# Mutating an antibody against a Bdelloidea colicin E3-like ribonuclease domain

The target is a colicin E3-like ribonuclease domain-containing protein from Bdelloidea, possibly just one domain of it.

Target sequence: MQPSESAVWTKLKPWRGAVKRDDAGDLYQWDYTHGDIEVYNSRGEHKGCIDPTTGAKTKPPVKGRKITV

Starting antibody Fv, numbered sequentially along each chain: VH: QVHLQQSGAELLRPGTSVKMSCKASGYTFTKYDIGWTKQRPGHGLEWIGDIYLSDGFTNYNEKFKGKATLTADKSSSTAYMQFSSLTSEDSAIYYCARRGQVRDDVLIYDYWGQGTSVTVSS VL: DIILTQDELSNPVTSGESVSISCRSSKSLLDNSGNTYLNWFLQRPGQSPQLLIYLVSNRYSGVSDRFSGSGSGTDFTLEISRVKAEDVGVYYCQQDLDFPFTFGGGTKLEIK

This is the structural model for those sequences.
């Protein structure tokens, strides 16, 4: 699945680089290798992964995984 | 048609504060973000921060946290930046710029205001 | 912070010549999306910056085809063919891959 085909992804707002943001301040990064979406809180702490078709949580948070904010 | 009109030059004393404005026209104000940039003569450009007009969320360069405050008034299509505790290092030209969409998922500062000159004199 | 370094041009440029302006990044600007987040701006004397090139090589709407951008990862070039008086100003590279967004120190173009 390409990012342009995902309503879950296309509704998000560009933030920096290829990272997107929702209205709650959560941050999203597309995994082009596995075709799922990494999710982080507003402090850049990993919240898990979601399915780009359904938005359902697919993986739990990975402790210590972060992105810069 | 997109236009960002900034407030006029300011001459201020150290230790005071200033609030400058950036009035947008020619587009739907809440659709795009406004970013602010500092330029001192001979020192290039420094990103201060962005305000996301759809929800008011702000993101600051750490260097300017506590110094700069970004706000907006949706009803007047105006973004504001306030600086506190002014020093001579704050003497600069300050630009607002719209982060416009150049293609899907890519936002770039495509329209800039004319700049607000701030001079902090002892 | 990502540091962008721009070299000075040694001498004013003769009108009609071509010039290359360099920008080097302390960190790769390539994202996992395949995009490279390096942009170019021109600031003419007494004016605000204006967007020229986005994502390394894409000319912004209305920008002359005399401007072309190239590069990869950390090394970037802006080329200006048939330099005109209107091209005088300071050229800045800028990255928006990572916060804080940063600009290069600028490269001043003068015509003799």
């Amino acid at each position: 699945m390409q990012p342009s085909e995902s309503a879950v992804w296309t509704k998000l707002k560009p933030w920096r680089g290829a990272v997107k943001r929702d209205d709650a301040g959560d941050l999203y990064q597309w995994d082009y290798t596995h075709g799922d979406i990494e999710v982080y809180n507003s402090r850049g702490e990993h919240k898990g992964c979601i399915d780009p078709t359904t938005g359902a949580k697919t993986k739990p948070p990975v402790k210590g995984r972060k992105i810069t904010v | 048609q997109v236009h960002l009109q900034q407030s006029g030059a300011e001459l201020l004393r150290p230790g005071t504060s200033v609030k400058m404005s950036c009035k947008a026209s020619g587009y739907t104000f809440t659709k795009y973000d406004i970013g602010w940039t500092k330029q001192r003569p001979g020192h290039g450009l420094e990103w201060i921060g962005d305000i996301y007009l759809s929800d008011g969320f702000t993101n600051y360069n750490e260097k300017f946290k506590g110094k700069a405050t970004l706000t907006a008034d949706k009803s007047s299509s105006t973004a504001y930046m306030q600086f506190s505790s002014l020093t001579s290092e704050d003497s600069a030209i300050y630009y607002c710029a719209r982060r416009g969409q150049v293609r899907d998922d890519v936002l770039i500062y495509d329209y800039w205001g004319q700049g607000t000159s701030v001079t902090v004199s002892s | 912070d990502i540091i962008l370094t721009q070299d000075e041009l040694s001498n004013p440029v003769t009108s009609g010549e071509s010039v290359s302006i360099s920008c080097r990044s302390s960190k790769s600007l390539l994202d996992n999306s395949g995009n490279t987040y390096l942009n170019w701006f021109l600031q003419r004397p007494g004016q605000s910056p204006q967007l020229l090139i986005y994502l390394v090589s894409n000319r912004y709407s209305g920008v002359s085809d005399r401007f072309s951008g190239s590069g990869s990862g950390t090394d970037f070039t802006l080329e200006i063919s048939r330099v005109k008086a209107e091209d005088v100003g300071v050229y800045y590279c800028q990255q928006d891959l990572d916060f804080p967004f940063t600009f290069g120190g600028g490269t001043k173009l003068e015509i003799k």

All structures and outcomes here are computed, and none has been checked by experiment.

## Round 1: VL Tyr37→Arg/Phe101→Leu

VL Tyr37 rests on target Gly17 and hydrogen-bonds to the backbone there and at Ala18, while VL Phe101 lies against target Arg16. Predicted affinity decreases sharply, and no reliable complex emerges. Flat rings may suit this stretch, but either loss could be responsible.

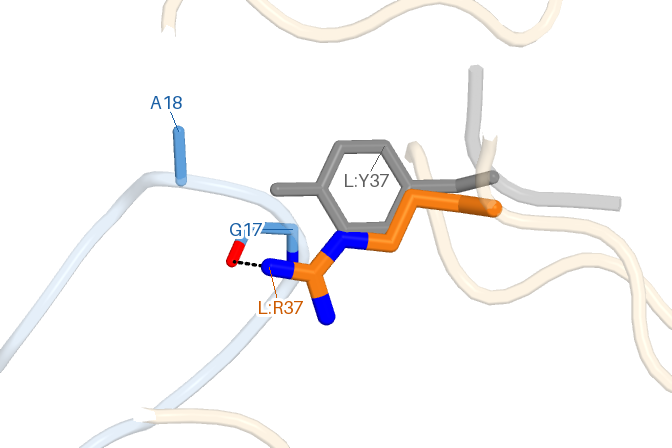
VL Tyr37→Arg beside target Gly17 and Ala18, with the old side chain gray, the new one orange and the target blue. Only one of the repeated predictions is pictured each time, with dashes for its possible hydrogen bonds; the description keeps to bonds found in a majority of the models.

## Round 2: VL Phe99→Leu

VL Phe99 nestles against target Trp15, Arg16 and Val69. The predicted effect is negative, with the binding mode left uncertain. Leucine is also hydrophobic, so the patch probably needs the ring's breadth as well.

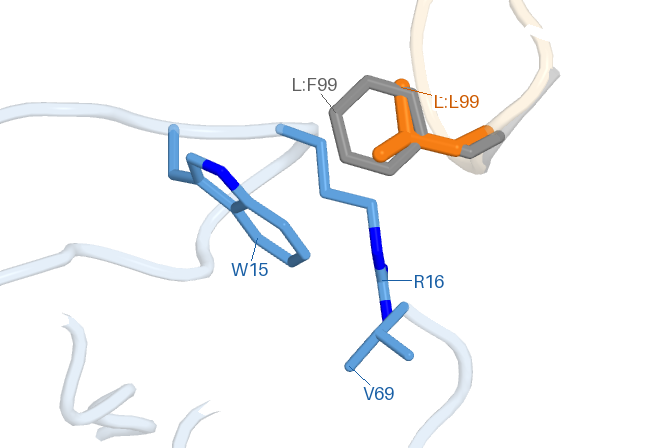
VL Phe99→Leu, overlaid on the parent's pose, with target Trp15, Arg16 and Val69.

## Round 3: VH Tyr52→Lys/Leu107→Met

VH Tyr52 hydrogen-bonds to target Trp15 and leans on it and Arg21; VH Leu107 touches target Pro14. Predicted affinity decreases steeply, without a dependable pose. Lysine may be repelled by target Arg21 and Lys13, though the methionine could also contribute.

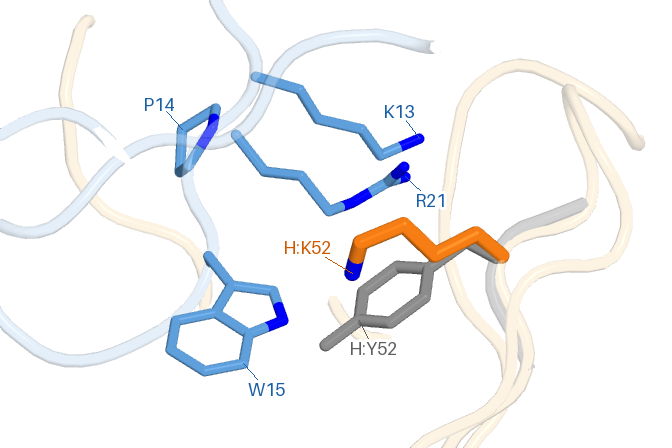
VH Tyr52→Lys, overlaid on the parent's pose, with target Lys13, Pro14, Trp15 and Arg21.

## Round 4: VL Asp31→Thr/Phe101→Ser

VL Asp31 hydrogen-bonds to the backbone of target Ala18, and VL Phe101 covers target Arg16. The predicted effect is strongly negative, and the antibody cannot be placed with confidence. Both pairs lacking Phe101 have fared badly, hinting that its ring matters, though neither isolates it.

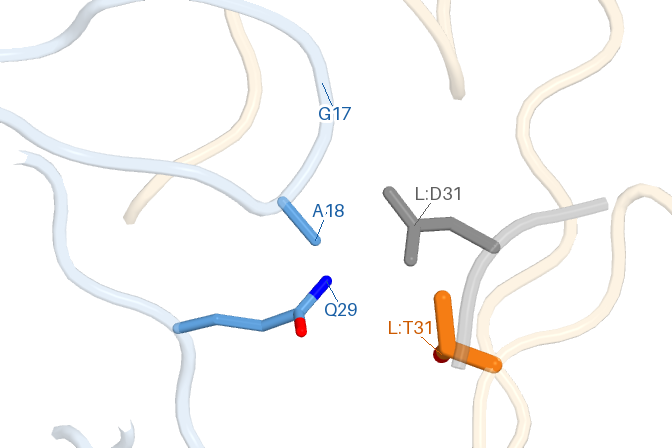
VL Asp31→Thr near target Gly17, Ala18 and Gln29.

## Round 5: VH Asp33→Glu/Phe57→Asp

VH Asp33 forms a salt bridge with target Lys13, and VH Phe57 sits against target Arg21. Together the mutations bring a large decrease in predicted affinity and no trustworthy structure. An acid near arginine sounds attractive, but it may not replace the ring's packing, and the longer glutamate may fit poorly.

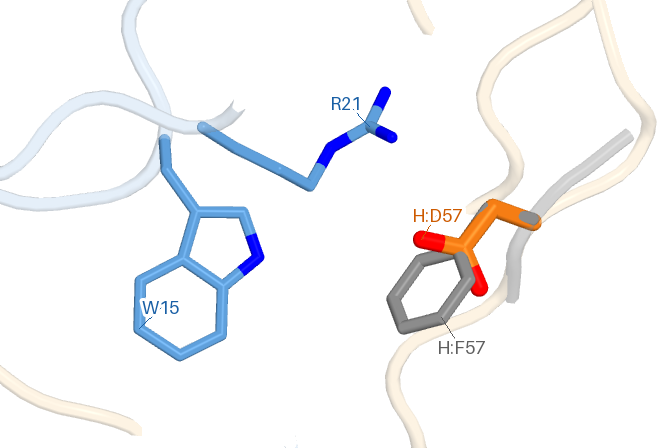
VH Phe57→Asp, overlaid on the parent's pose, with target Trp15 and Arg21.

## Round 6: VH Leu107→Ala

VH Leu107, in CDR-H3, contacts target Pro14. Predicted affinity is essentially unchanged, so the starting design remains the parent sequence.

Alanine still reaches the proline, joined by VH Gln101. VH Asp104 gains a salt bridge with target Lys20, while VL Asp98 loses its hydrogen bond to target Thr68. Leucine's bulk appears dispensable.

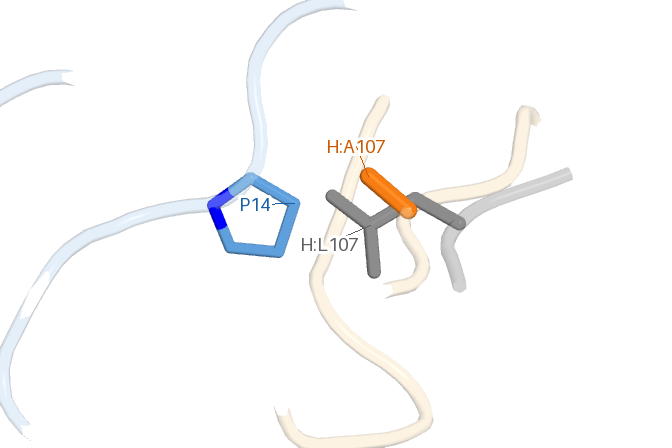
VH Leu107→Ala beside target Pro14.

## Round 7: VL Ser33→Asn

VL Ser33, in CDR-L1, only grazes target Ala18 and Tyr32. Predicted affinity increases, and this variant becomes the parent sequence. Asparagine packs against both residues, probably filling space that serine leaves open while staying polar enough for the interface's edge.

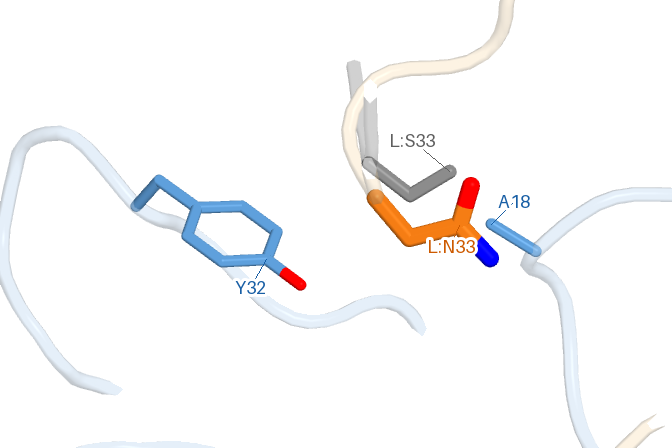
VL Ser33→Asn with target Ala18 and Tyr32.

## Round 8: VH Phe57→Tyr/VL Tyr37→Arg

VH Phe57 contacts target Arg21, and VL Tyr37 lies on target Gly17, hydrogen-bonding to its backbone. The predicted effect is negative.

Both replacements keep their packing, but arginine lacks the hydrogen bond. VL Asp31 and Asn32 also lose their hold on target Ala18, Trp30 and Tyr32, despite new polar contacts from VH. This suggests that Tyr37 helps seat CDR-L1, although the VH mutation may share the cost.

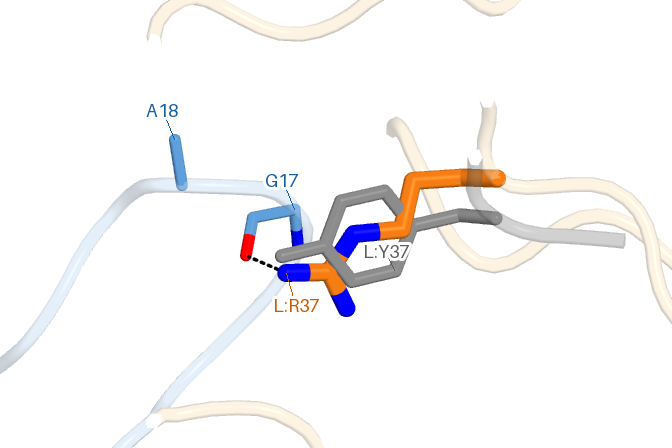
VL Tyr37→Arg next to target Gly17 and Ala18.

## Round 9: VL Asn33→Tyr/Asp98→Thr

VL Asn33 fits against target Ala18 and Tyr32, while VL Asp98 makes a salt bridge with target Arg16. A steep decrease in predicted affinity follows, with no convincing pose. Threonine cannot supply the charge, and tyrosine may overfill the space; either could account for the result.

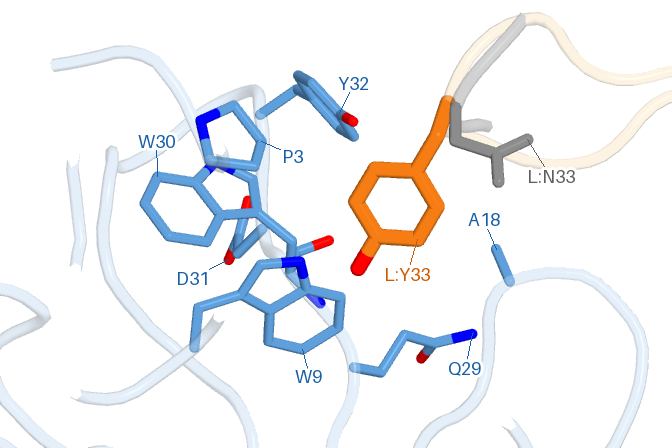
VL Asn33→Tyr, overlaid on the parent's pose, among target residues including Ala18, Trp30 and Tyr32.

## Round 10: VH Arg99→Met/VL Asn32→Arg

VH Arg99 hydrogen-bonds to the backbone of target Trp15. VL Asn32 does the same at target Trp30 and also touches Tyr32. The predicted effect is heavily negative, leaving the complex unresolved. Methionine cannot donate arginine's hydrogen bond, and the new VL arginine may be too long for its site.

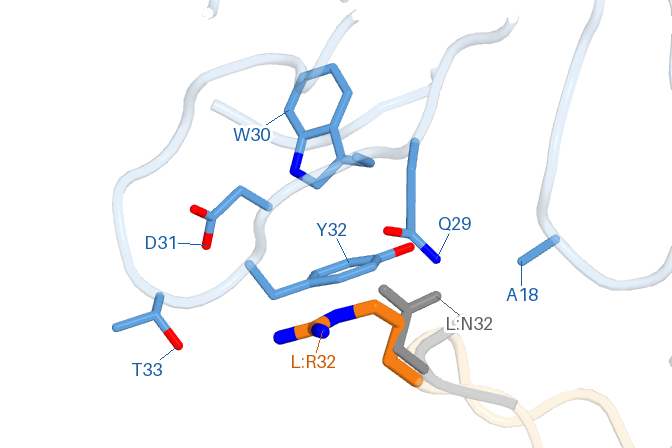
VL Asn32→Arg, overlaid on the parent's pose, near target Ala18, Trp30 and Tyr32.

## Round 11: VH Phe57→Asp/VL Asn33→Ser

VH Phe57 rests on target Arg21, and VL Asn33 on target Ala18 and Tyr32. Predicted affinity decreases greatly, and no reliable pose is found. Serine gives back the gain of round 7, but the starting design docks well with it. That makes aspartate at VH 57, also present in round 5, the likelier disruptor.

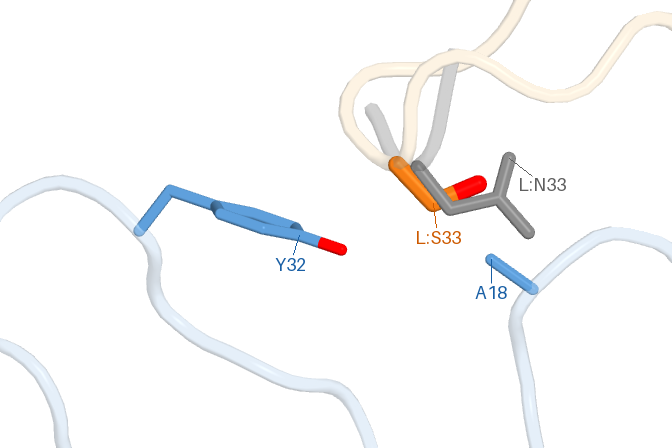
VL Asn33→Ser with target Ala18 and Tyr32.

## Round 12: VH Ser54→Ile/VL Asn32→Asp

In the parent sequence, VH Ser54 hydrogen-bonds to target Lys13, and VL Asn32 engages target Tyr32 and the Trp30 backbone. For this pair the predicted effect is negative.

Isoleucine settles against target Asp23, while the new aspartate only brushes Tyr32. Both hydrogen bonds disappear, and a greasy side chain beside a carboxylate is probably poor compensation.

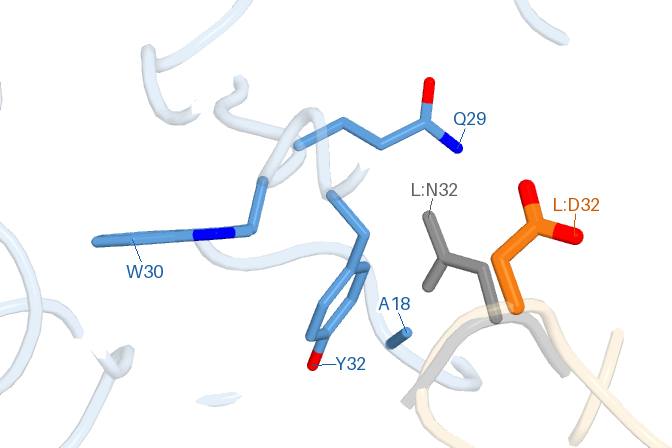
VL Asn32→Asp near target Ala18, Gln29, Trp30 and Tyr32.

## Round 13: VH Asp105→Phe/VL Tyr37→Leu

VH Asp105 now only skims target Pro14 and Lys20, whereas VL Tyr37 still grips target Gly17. Predicted affinity decreases markedly, with no credible binding mode. Leucine cannot make tyrosine's hydrogen bond, and phenylalanine removes a negative charge near the lysine, so both are plausible causes.

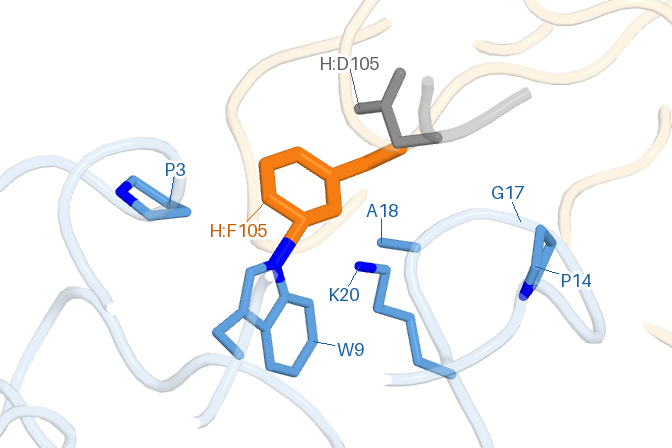
VH Asp105→Phe among target residues including Trp9, Pro14 and Lys20.

## Round 14: VH Tyr52→Gln/Leu107→Ala

VH Tyr52 spans target Trp15 and Arg21, hydrogen-bonding to the tryptophan, and VH Leu107 meets target Pro14. The predicted effect is strongly positive, and both mutations enter the parent sequence.

Glutamine packs against Arg21 and hydrogen-bonds to it, alanine keeps the proline contact, and VH Ser54 gains a hydrogen bond to target Asp23. Since alanine alone was neutral in round 6, glutamine probably drives the gain, though it is never tried alone. Unlike the lysine of round 3, its uncharged amide can accept a hydrogen bond from arginine.

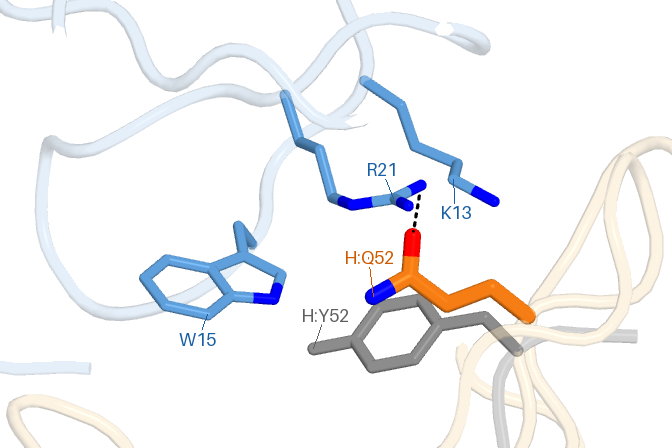
VH Tyr52→Gln with target Lys13, Trp15 and Arg21.

## Round 15: VH Asp33→Trp/VL Asp96→Glu

VH Asp33 pairs with target Lys13, and VL Asp96 shares a backbone-to-backbone hydrogen bond with target Gly17. Predicted affinity decreases.

Glutamate preserves the backbone bond. Tryptophan lies against target Pro14 and Trp15, and neighboring VH residues pick up contacts, but the salt bridge is gone and VH Asp105 leaves target Lys20. On this basic patch, charge may be worth more than extra packing.

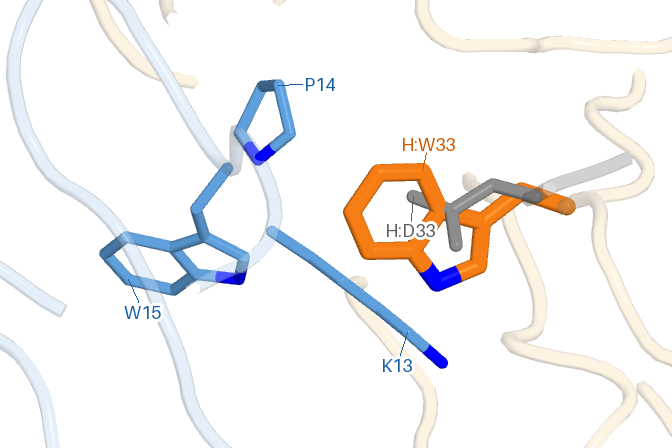
VH Asp33→Trp with target Lys13, Pro14 and Trp15.

## Round 16: VH Asp55→Asn/VL Asp96→Ile

VH Asp55 forms a salt bridge with target Arg21, and VL Asp96 bonds to target Gly17 through its backbone. Predicted affinity increases, and both mutations are kept.

Isoleucine retains the backbone bond. Asparagine touches target Asp23 and hydrogen-bonds to its backbone, while VH Asp33 takes over the bridge to Arg21. VH Phe57 shifts from Arg21 to target Ala24 and Gly25, and the VH Asp105 contact with Lys20 and VL Asn32 bond to Trp30 are lost. In the starting design Asp55 lay close to the like-charged Asp23, so relieving repulsion may help, though isoleucine could contribute too.

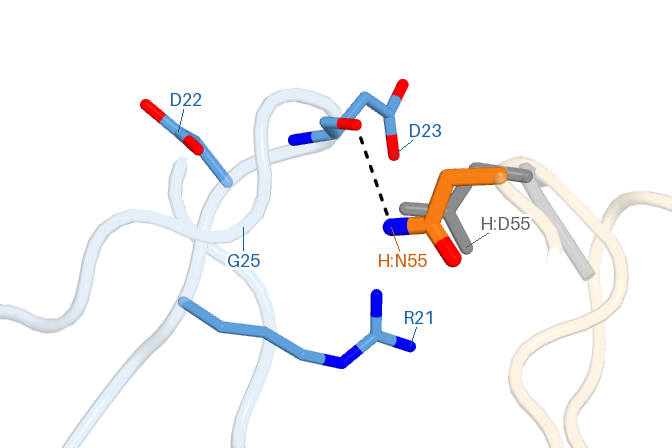
VH Asp55→Asn with target Arg21, Asp22, Asp23 and Gly25.

## The resulting design

The best design carries VH Tyr52→Gln/Asp55→Asn/Leu107→Ala and VL Ser33→Asn/Asp96→Ile. Its predicted affinity is far above the starting design's, and its interface is confidently modelled.

Final sequence: VH: QVHLQQSGAELLRPGTSVKMSCKASGYTFTKYDIGWTKQRPGHGLEWIGDIQLSNGFTNYNEKFKGKATLTADKSSSTAYMQFSSLTSEDSAIYYCARRGQVRDDVAIYDYWGQGTSVTVSS VL: DIILTQDELSNPVTSGESVSISCRSSKSLLDNNGNTYLNWFLQRPGQSPQLLIYLVSNRYSGVSDRFSGSGSGTDFTLEISRVKAEDVGVYYCQQILDFPFTFGGGTKLEIK

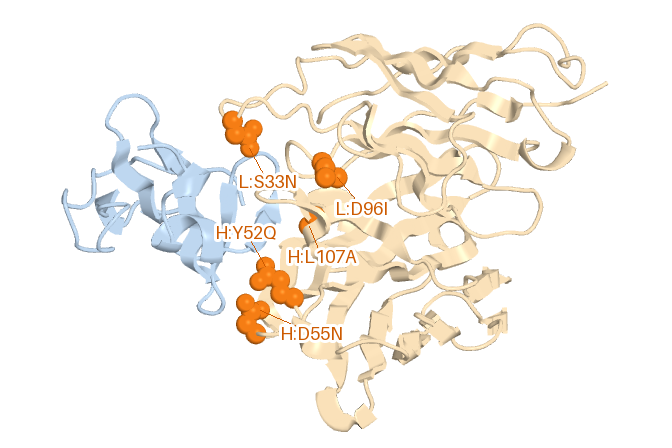
The final complex, with the target pale blue, the antibody pale orange and the mutated side chains as orange spheres.

## What this target wants

The predictions favor a close grip on the target's Trp15–Ala18 stretch. That means aromatic rings at VL 37, 99 and 101, an aspartate at VL 98 facing target Arg16, and backbone hydrogen bonds from VH Arg99 and VL Asp31. The clearest evidence is for VL Phe99; the others were changed only in pairs. VL 96 binds through its backbone and tolerates isoleucine.

Around target Arg21 and Asp23, they favor an acid at VH 33, neutral polar side chains at VH 52, 54 and 55, and phenylalanine at VH 57. Asparagines at VL 32 and 33 suit target Tyr32 and Ala18, and alanine at VH 107 is enough for target Pro14.

The things to avoid, on these predictions, are stripping rings from the central VL positions, placing lysine at VH 52 or aspartate at VH 57, and trading salt bridges or hydrogen bonds for hydrophobic bulk.